Our target was pyridoxamine 5'-phosphate oxidase from Intrasporangiaceae: MTTIQSTGRSPAPVDHRGLDVLNLDDCLLRIASRPMGRVAFQDKGEVIVLPVNHVIDESTIAFRTRWDSTLAAAVNHESVTFQVDHYDPLQHTGWSVLVRGAADTVSDPAACARFEELLDVPWEGHPEETFWTAIRLQEVTGRELTSSRSECGCC

We started from this 86-residue minibinder: SKAMKIGKEVLDDMEALVEEMLKGDDEKAKKRAKEILETLKKIYEKAPPDSVVRIMLAFLKSNHAFVAKNFPDNLPKYEAIMAKLQ

Co-folded model of the target and the binder:
């Protein structure tokens, strides 16, 4: 069976769970809209998932990593997965964005300065034992659940 | 190893630089400068040898904006120290 999926919203092609597919720009906006996501990576054959307070600058996702974490060892151009989501239980709407890419330490001090401004966290308060990690995006997918009943012309 | 020799040199240089920073009047900034040095020492002592230089450099780069804002007269030396790790 050939999927009729597109990156557009309407009339929605859907995924295997009946959710609308988000295009790249919508995915980037959703990533930017939340202050915390999750990074999934492999350590010694096991999958580890850690929360991160991320920022996004164009197509680069960045977050602080503790130097002594298991993630710090994985930040050597290795593939990781980043995920962010939101769910509104009153409207029964929500979305999820999944990113795969290579994670590395940030090599440009100017980029670190931009990430600091985006996070809006003063250096003198924190972080004492962290460095900036960035994910170079290789694949991005997003899904959303919208309220279709409210859009059917009941008004 | 060559990585450990470079790392030690950077630690010695950073200690001297932080001593200069501590001569200033901003107690909050001085406390943070000390914490940067202490964390850098921990990285040197405990990070795996094949990643120690990379992690030290990433850490110093992530603190560059703090140094630029709070210790602008010391920034050229801070940048010279980072360059040793590249």
């Amino acid at each position: 069976m050939t999927t009729i999926q597109s990156t557009g919203r309407s009339p929605a092609p859907v995924d295997h769970r009946g959710l609308d597919v988000l295009n790249l720009d919508d995915c980037l906006l959703r990533i930017a809209s939340r202050p915390m996501g999750r990074v999934a990576f492999q350590d010694k054959g096991e999958v580890i998932v850690l929360p991160v307070n991320h920022v996004i600058d164009e197509s680069t996702i960045a977050f602080r990593t503790r130097w002594d974490s298991t993630l710090a060892a994985a930040v050597n151009h290795e593939s990781v997965t980043f995920q962010v989501d939101h769910y509104d239980p009153l409207q029964h709407t929500g979305w999820s964005v999944l990113v795969r890419g290579a994670a590395d330490t940030v090599s440009d001090p100017a980029a670190c300065a931009r990430f600091e401004e985006l996070l809006d966290v003063p250096w003198e308060g924190h972080p004492e034992e962290t460095f900036w990690t960035a994910i170079r995006l290789q694949e991005v997918t997003g899904r959303e659940l919208t309220s279709s009943r409210s859009e059917c012309g009941c008004c | 190893s060559k990585a450990m020799k470079i790392g030690k040199e950077v630690l010695d240089d950073m200690e001297a630089l932080v001593e200069e920073m501590l001569k200033g009047d901003d107690e909050k900034a001085k406390k943070r400068a000390k914490e940067i040095l202490e964390t850098l020492k921990k990285i040197y002592e405990k990070a795996p040898p094949d990643s120690v230089v990379r992690i030290m450099l990433a850490f110093l780069k992530s603190n560059h904006a703090f140094v630029a804002k709070n210790f602008p007269d010391n920034l050229p030396k801070y940048e010279a120290i980072m360059a040793k790790l590249q």

Let me show you around the site. The binder's second helix lay against target loops carrying Trp67 and an acidic pair, Glu128 and Glu129. Its third helix crossed the target's strand residues Thr105, Phe131 and Trp132, reaching from Val75 and Asn76 at one end to Ser107 and Pro109 at the other. Every mutation was made in the binder. All the structures and binding effects I describe were computed, not measured.

## Mutant 1: Glu35Tyr

If I had to sum up the prediction for Glu35Tyr, it'd be "far worse". The binder's Glu35, in helix 2, had rested against the target's Glu128, so you might have expected some relief from removing a like charge. But with tyrosine, no reliable binding arrangement emerged. Perhaps the large, rigid ring did not fit.

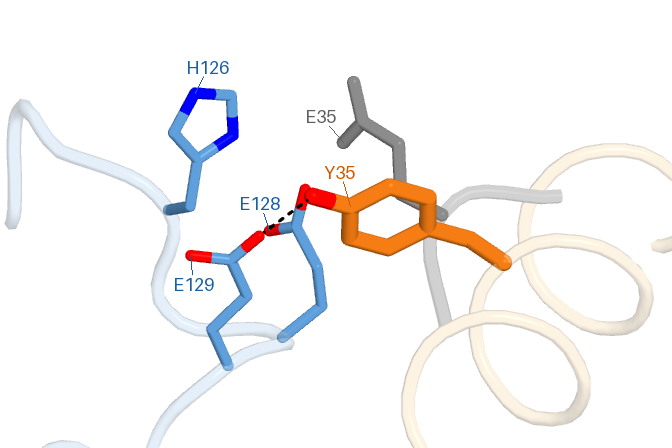
Glu35Tyr is shown with the old side chain in gray, the new one in orange, and the target's His126, Glu128 and Glu129 in blue. Dashes in these pictures mark polar contacts in a single prediction; some don't hold up in repeat predictions, and the text doesn't count them.

## Mutant 2: Ser62Ile

My note on Ser62Ile was that it made predicted binding much weaker. Ser62, in the binder's third helix, had touched the target's Phe131 and hydrogen-bonded to the backbone of Trp132. The mutant could not be placed with confidence, plausibly because isoleucine removed the hydroxyl and added branched bulk close to a strand.

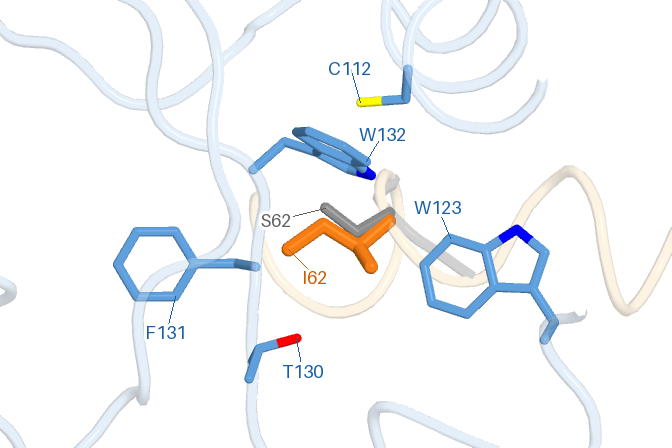
Ser62Ile is laid onto the earlier design's pose, near the target's Thr130, Phe131 and Trp132.

## Mutant 3: Ser62Trp

Once Ser62Trp was introduced, the modelled interaction weakened sharply. Where serine had nestled against the target's Phe131 and Trp132, tryptophan left the whole complex uncertain. With both an aliphatic and an aromatic replacement faring badly, I inferred that this spot suited something small and polar.

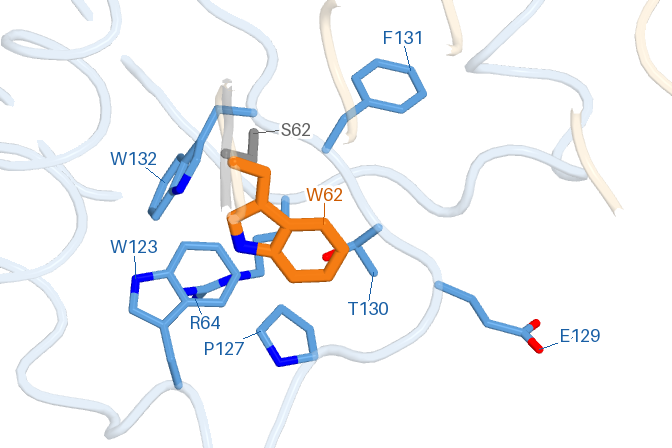
Ser62Trp is overlaid on the earlier pose, among target residues including Trp123, Phe131 and Trp132.

## Mutant 4: Ala58Ile

For Ala58Ile, the computed verdict was a probable impairment, and a large one. The binder's Ala58 had set its methyl group against the target's Thr105 and Phe131, and the mutant had no dependable fit. Helix 3 probably ran too close to those strands to admit more bulk. The starting design remained the running best.

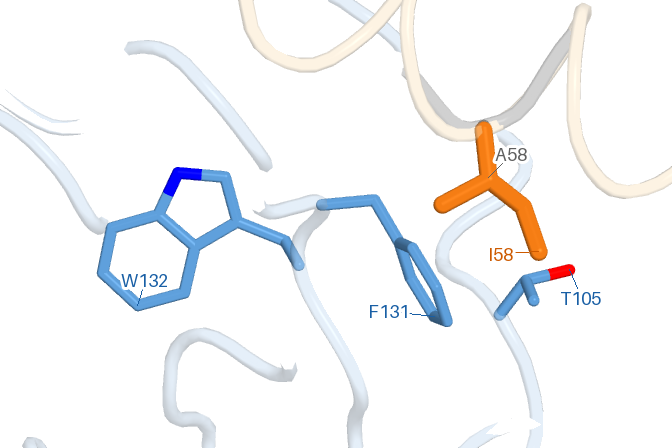
Ala58Ile is superimposed on the earlier pose beside the target's Thr105, Phe131 and Trp132.

## Mutant 5: Ala47Ile

Put briefly, the prediction for Ala47Ile was "far better". From the binder's loop after helix 2, alanine had only grazed the target's Trp67, whereas isoleucine packed against it. Covering more of that broad aromatic ring likely outweighed a contact lost elsewhere, between the binder's Ala65 and the target's Ala113. This mutant became the running best.

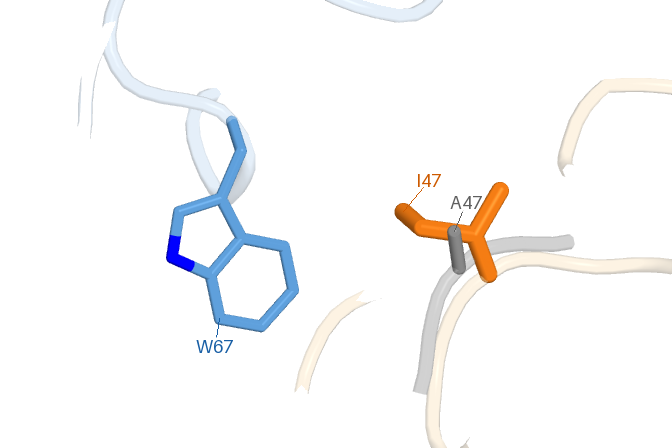
Ala47Ile is shown with the target's Trp67.

## Mutant 6: Met82Lys

Met82Lys went down as making the binder bind far worse in the calculations. Met82, in helix 4, had only brushed the target's Pro109, yet with lysine no convincing complex appeared. That faint contact hardly explained so large an effect. A charge may have disturbed nonpolar packing, perhaps within the binder itself.

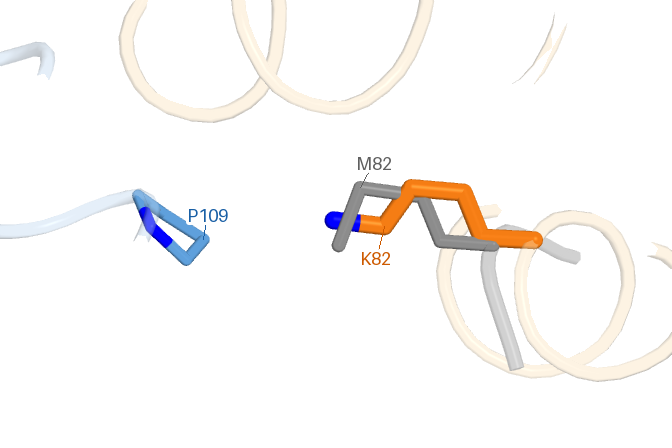
Met82Lys appears beside the target's Pro109.

## Mutant 7: Phe59Asn

With Phe59Asn in place, the predicted interaction strengthened. The phenylalanine in helix 3 had leaned on the target's Glu128 and Glu129. Asparagine instead hydrogen-bonded to the backbone of Glu128 and Thr130, although the binder's Thr39 lost its own bond to the Glu128 backbone. A small amide seemed to suit this polar stretch better than a greasy ring. The mutation joined Ala47Ile in the running best.

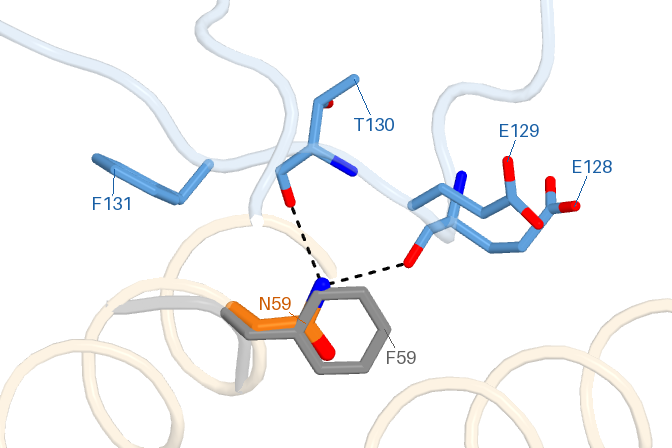
Phe59Asn is shown with the target's Glu128, Glu129, Thr130 and Phe131.

## Mutant 8: His64Ile

The forecast for His64Ile on this target was a severe impairment. His64, in the binder's third helix, had lain against the target's Pro109, and after the swap the binder's placement was unclear. Flat rings often sit well on proline, so shape may have mattered more here than hydrophobicity.

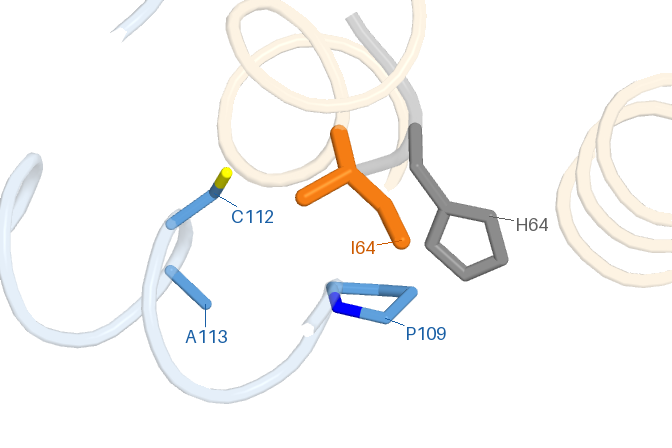
His64Ile appears with the target's Pro109, Cys112 and Ala113.

## Mutant 9: Lys61Ala

If you asked me to sum up Lys61Ala, I'd say "much better", as modelled. The lysine's hydrogen bond to the backbone of the target's Ser107 disappeared, but alanine kept the packing against Ser107 and Pro109. Nearby, the binder's Arg54 gained contact with the target's Thr105, and its Leu57 with Ser107. The binder's Ser62 also switched its hydrogen bond from the target backbone at Trp132 to that at Thr130.

My reading was that trimming a long side chain let helix 3 settle more snugly. Lys61Ala was carried forward with Ala47Ile + Phe59Asn.

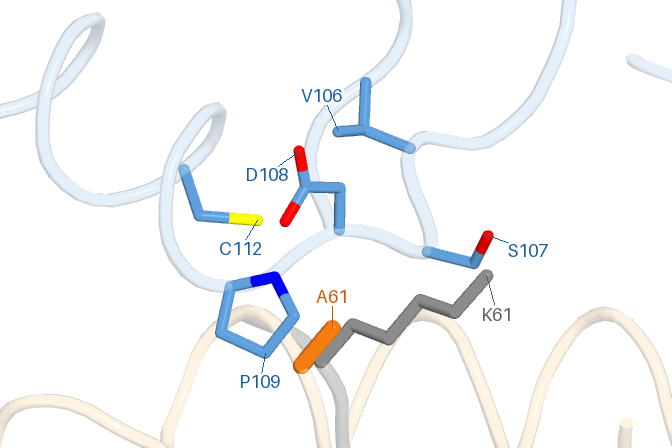
Lys61Ala is shown among the target's Val106, Ser107, Asp108 and Pro109.

## Mutant 10: Lys46His

My note on Lys46His was that the binder was expected to bind about as before. Both side chains, late in helix 2, rested on the target's Trp67. Either a lysine chain or a histidine ring can lie against tryptophan, so this looked like an even trade. The running best kept lysine.

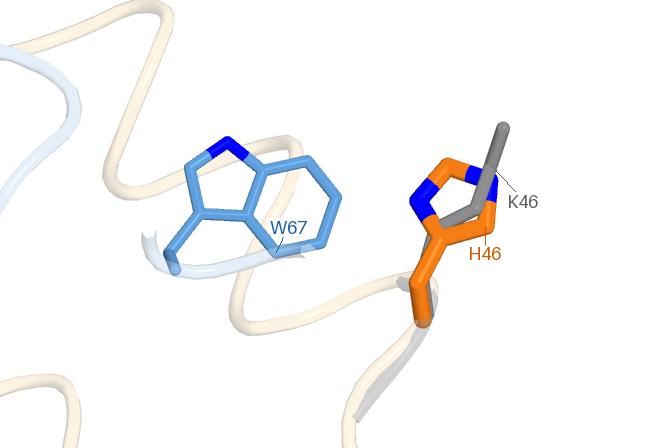
Lys46His appears next to the target's Trp67.

## Mutant 11: Ala58Lys

Once Ala58Lys went in, the computed interaction became far weaker. Alanine's close fit against the target's Thr105 and Phe131 gave way to a complex too uncertain to interpret. Burying a charge may have hurt, but since isoleucine had also fared badly, lack of room was the simpler explanation.

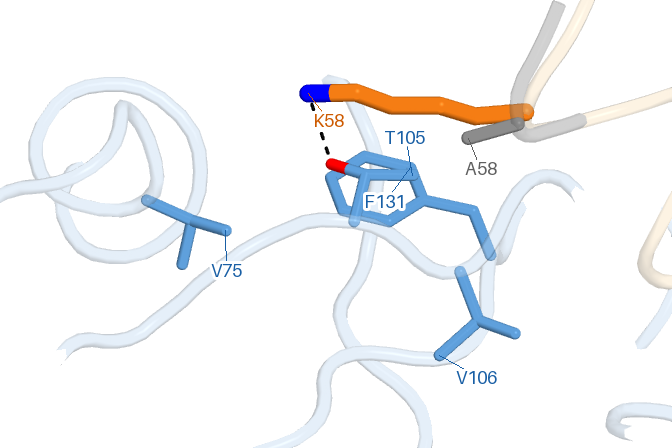
Ala58Lys is shown with the target's Val75, Thr105, Val106 and Phe131.

## Mutant 12: Glu35Leu

Glu35Leu was predicted to be a wash, and was not kept. Leucine preserved the contact with the target's Glu128 while removing the like charge, which suggested that the repulsion had cost little. It also suggested that tyrosine's trouble had come from its size or shape, since the acid was dispensable.

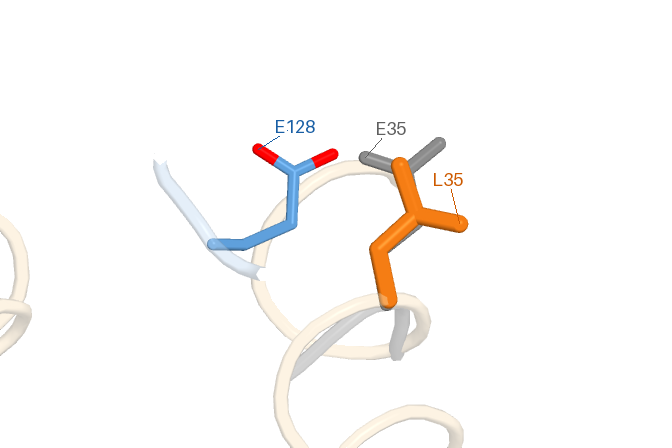
Glu35Leu appears beside the target's Glu128.

## Mutant 13: Arg32Glu

In a word, the prediction for Arg32Glu was "neutral". Arg32, in the binder's second helix, had only skimmed the target's Pro127, and glutamate made no lasting contact. The position seemed too peripheral for even a charge reversal to matter, and arginine stayed.

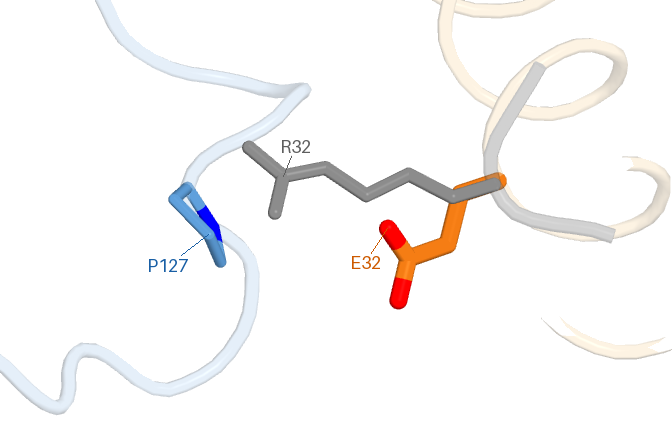
Arg32Glu is shown with the target's Pro127.

## Mutant 14: Lys5Glu

I marked Lys5Glu as making no real difference to modelled binding. Neither residue engaged the target consistently from this spot in helix 1, which presumably explained the indifference. The running best was unchanged.

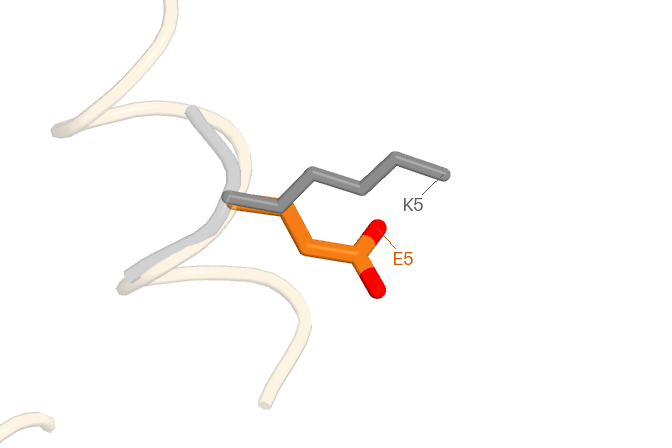
Lys5Glu is shown with no target residue close enough to draw.

## Mutant 15: Lys46Tyr

After Lys46Tyr was introduced, the predicted interaction persisted essentially unaltered. Tyrosine lay against the target's Trp67, as lysine and histidine had. A larger ring apparently added nothing to that contact, and the mutation was not carried forward.

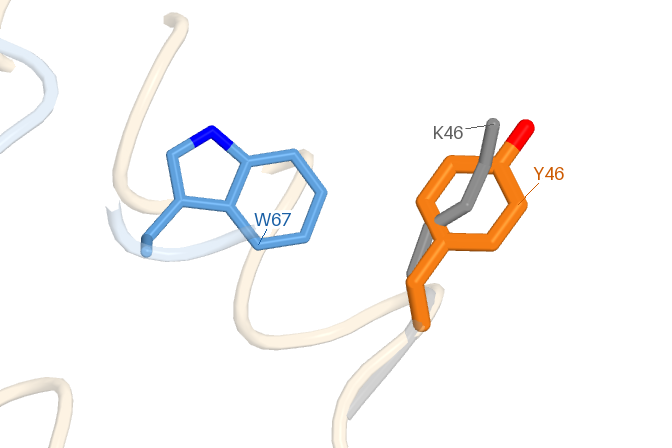
Lys46Tyr appears alongside the target's Trp67.

## What the predictions favored

The overall best design carried Ala47Ile + Phe59Asn + Lys61Ala. It was predicted to bind far better than the start, with a confidently modelled interface.

Here was its sequence: SKAMKIGKEVLDDMEALVEEMLKGDDEKAKKRAKEILETLKKIYEKIPPDSVVRIMLANLASNHAFVAKNFPDNLPKYEAIMAKLQ

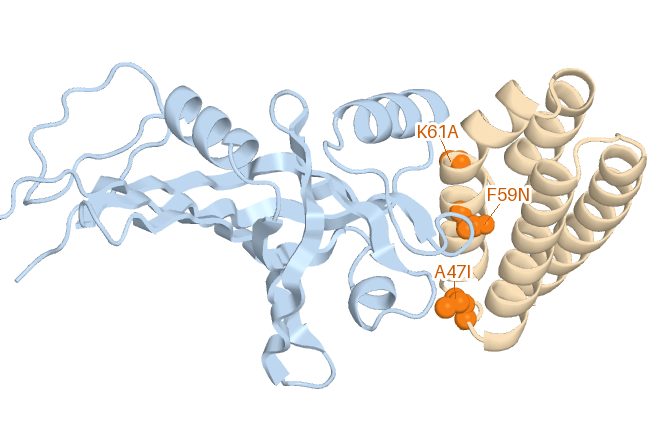
The whole final complex is shown with the target in pale blue, the binder in pale orange, and the side chains that differ from the start as orange spheres.

So what did this target want? Around its Trp67, the predictions favored a substantial hydrophobic side chain at binder position 47, joining Thr39, Lys42, Ile43 and Lys46. Along its backbone at Glu128 and Thr130, they favored compact hydrogen-bonding partners, the binder's Asn59 and Ser62.

Where helix 3 passed closest, small was preferred: alanine at 58 against the target's Thr105 and Phe131, and alanine at 61 against Ser107 and Pro109. The binder's His64 and Met82, both finally touching Pro109, were best left alone. Its Arg54, Ile55 and Leu57 also made contact, but were never varied.

The changes tried at binder positions 5, 32 and 46 bought nothing, and neither did leucine at 35. The things to avoid, by these predictions, were bulk at 58 or 62, a long lysine at 61, tyrosine at 35, isoleucine at 64 and lysine at 82.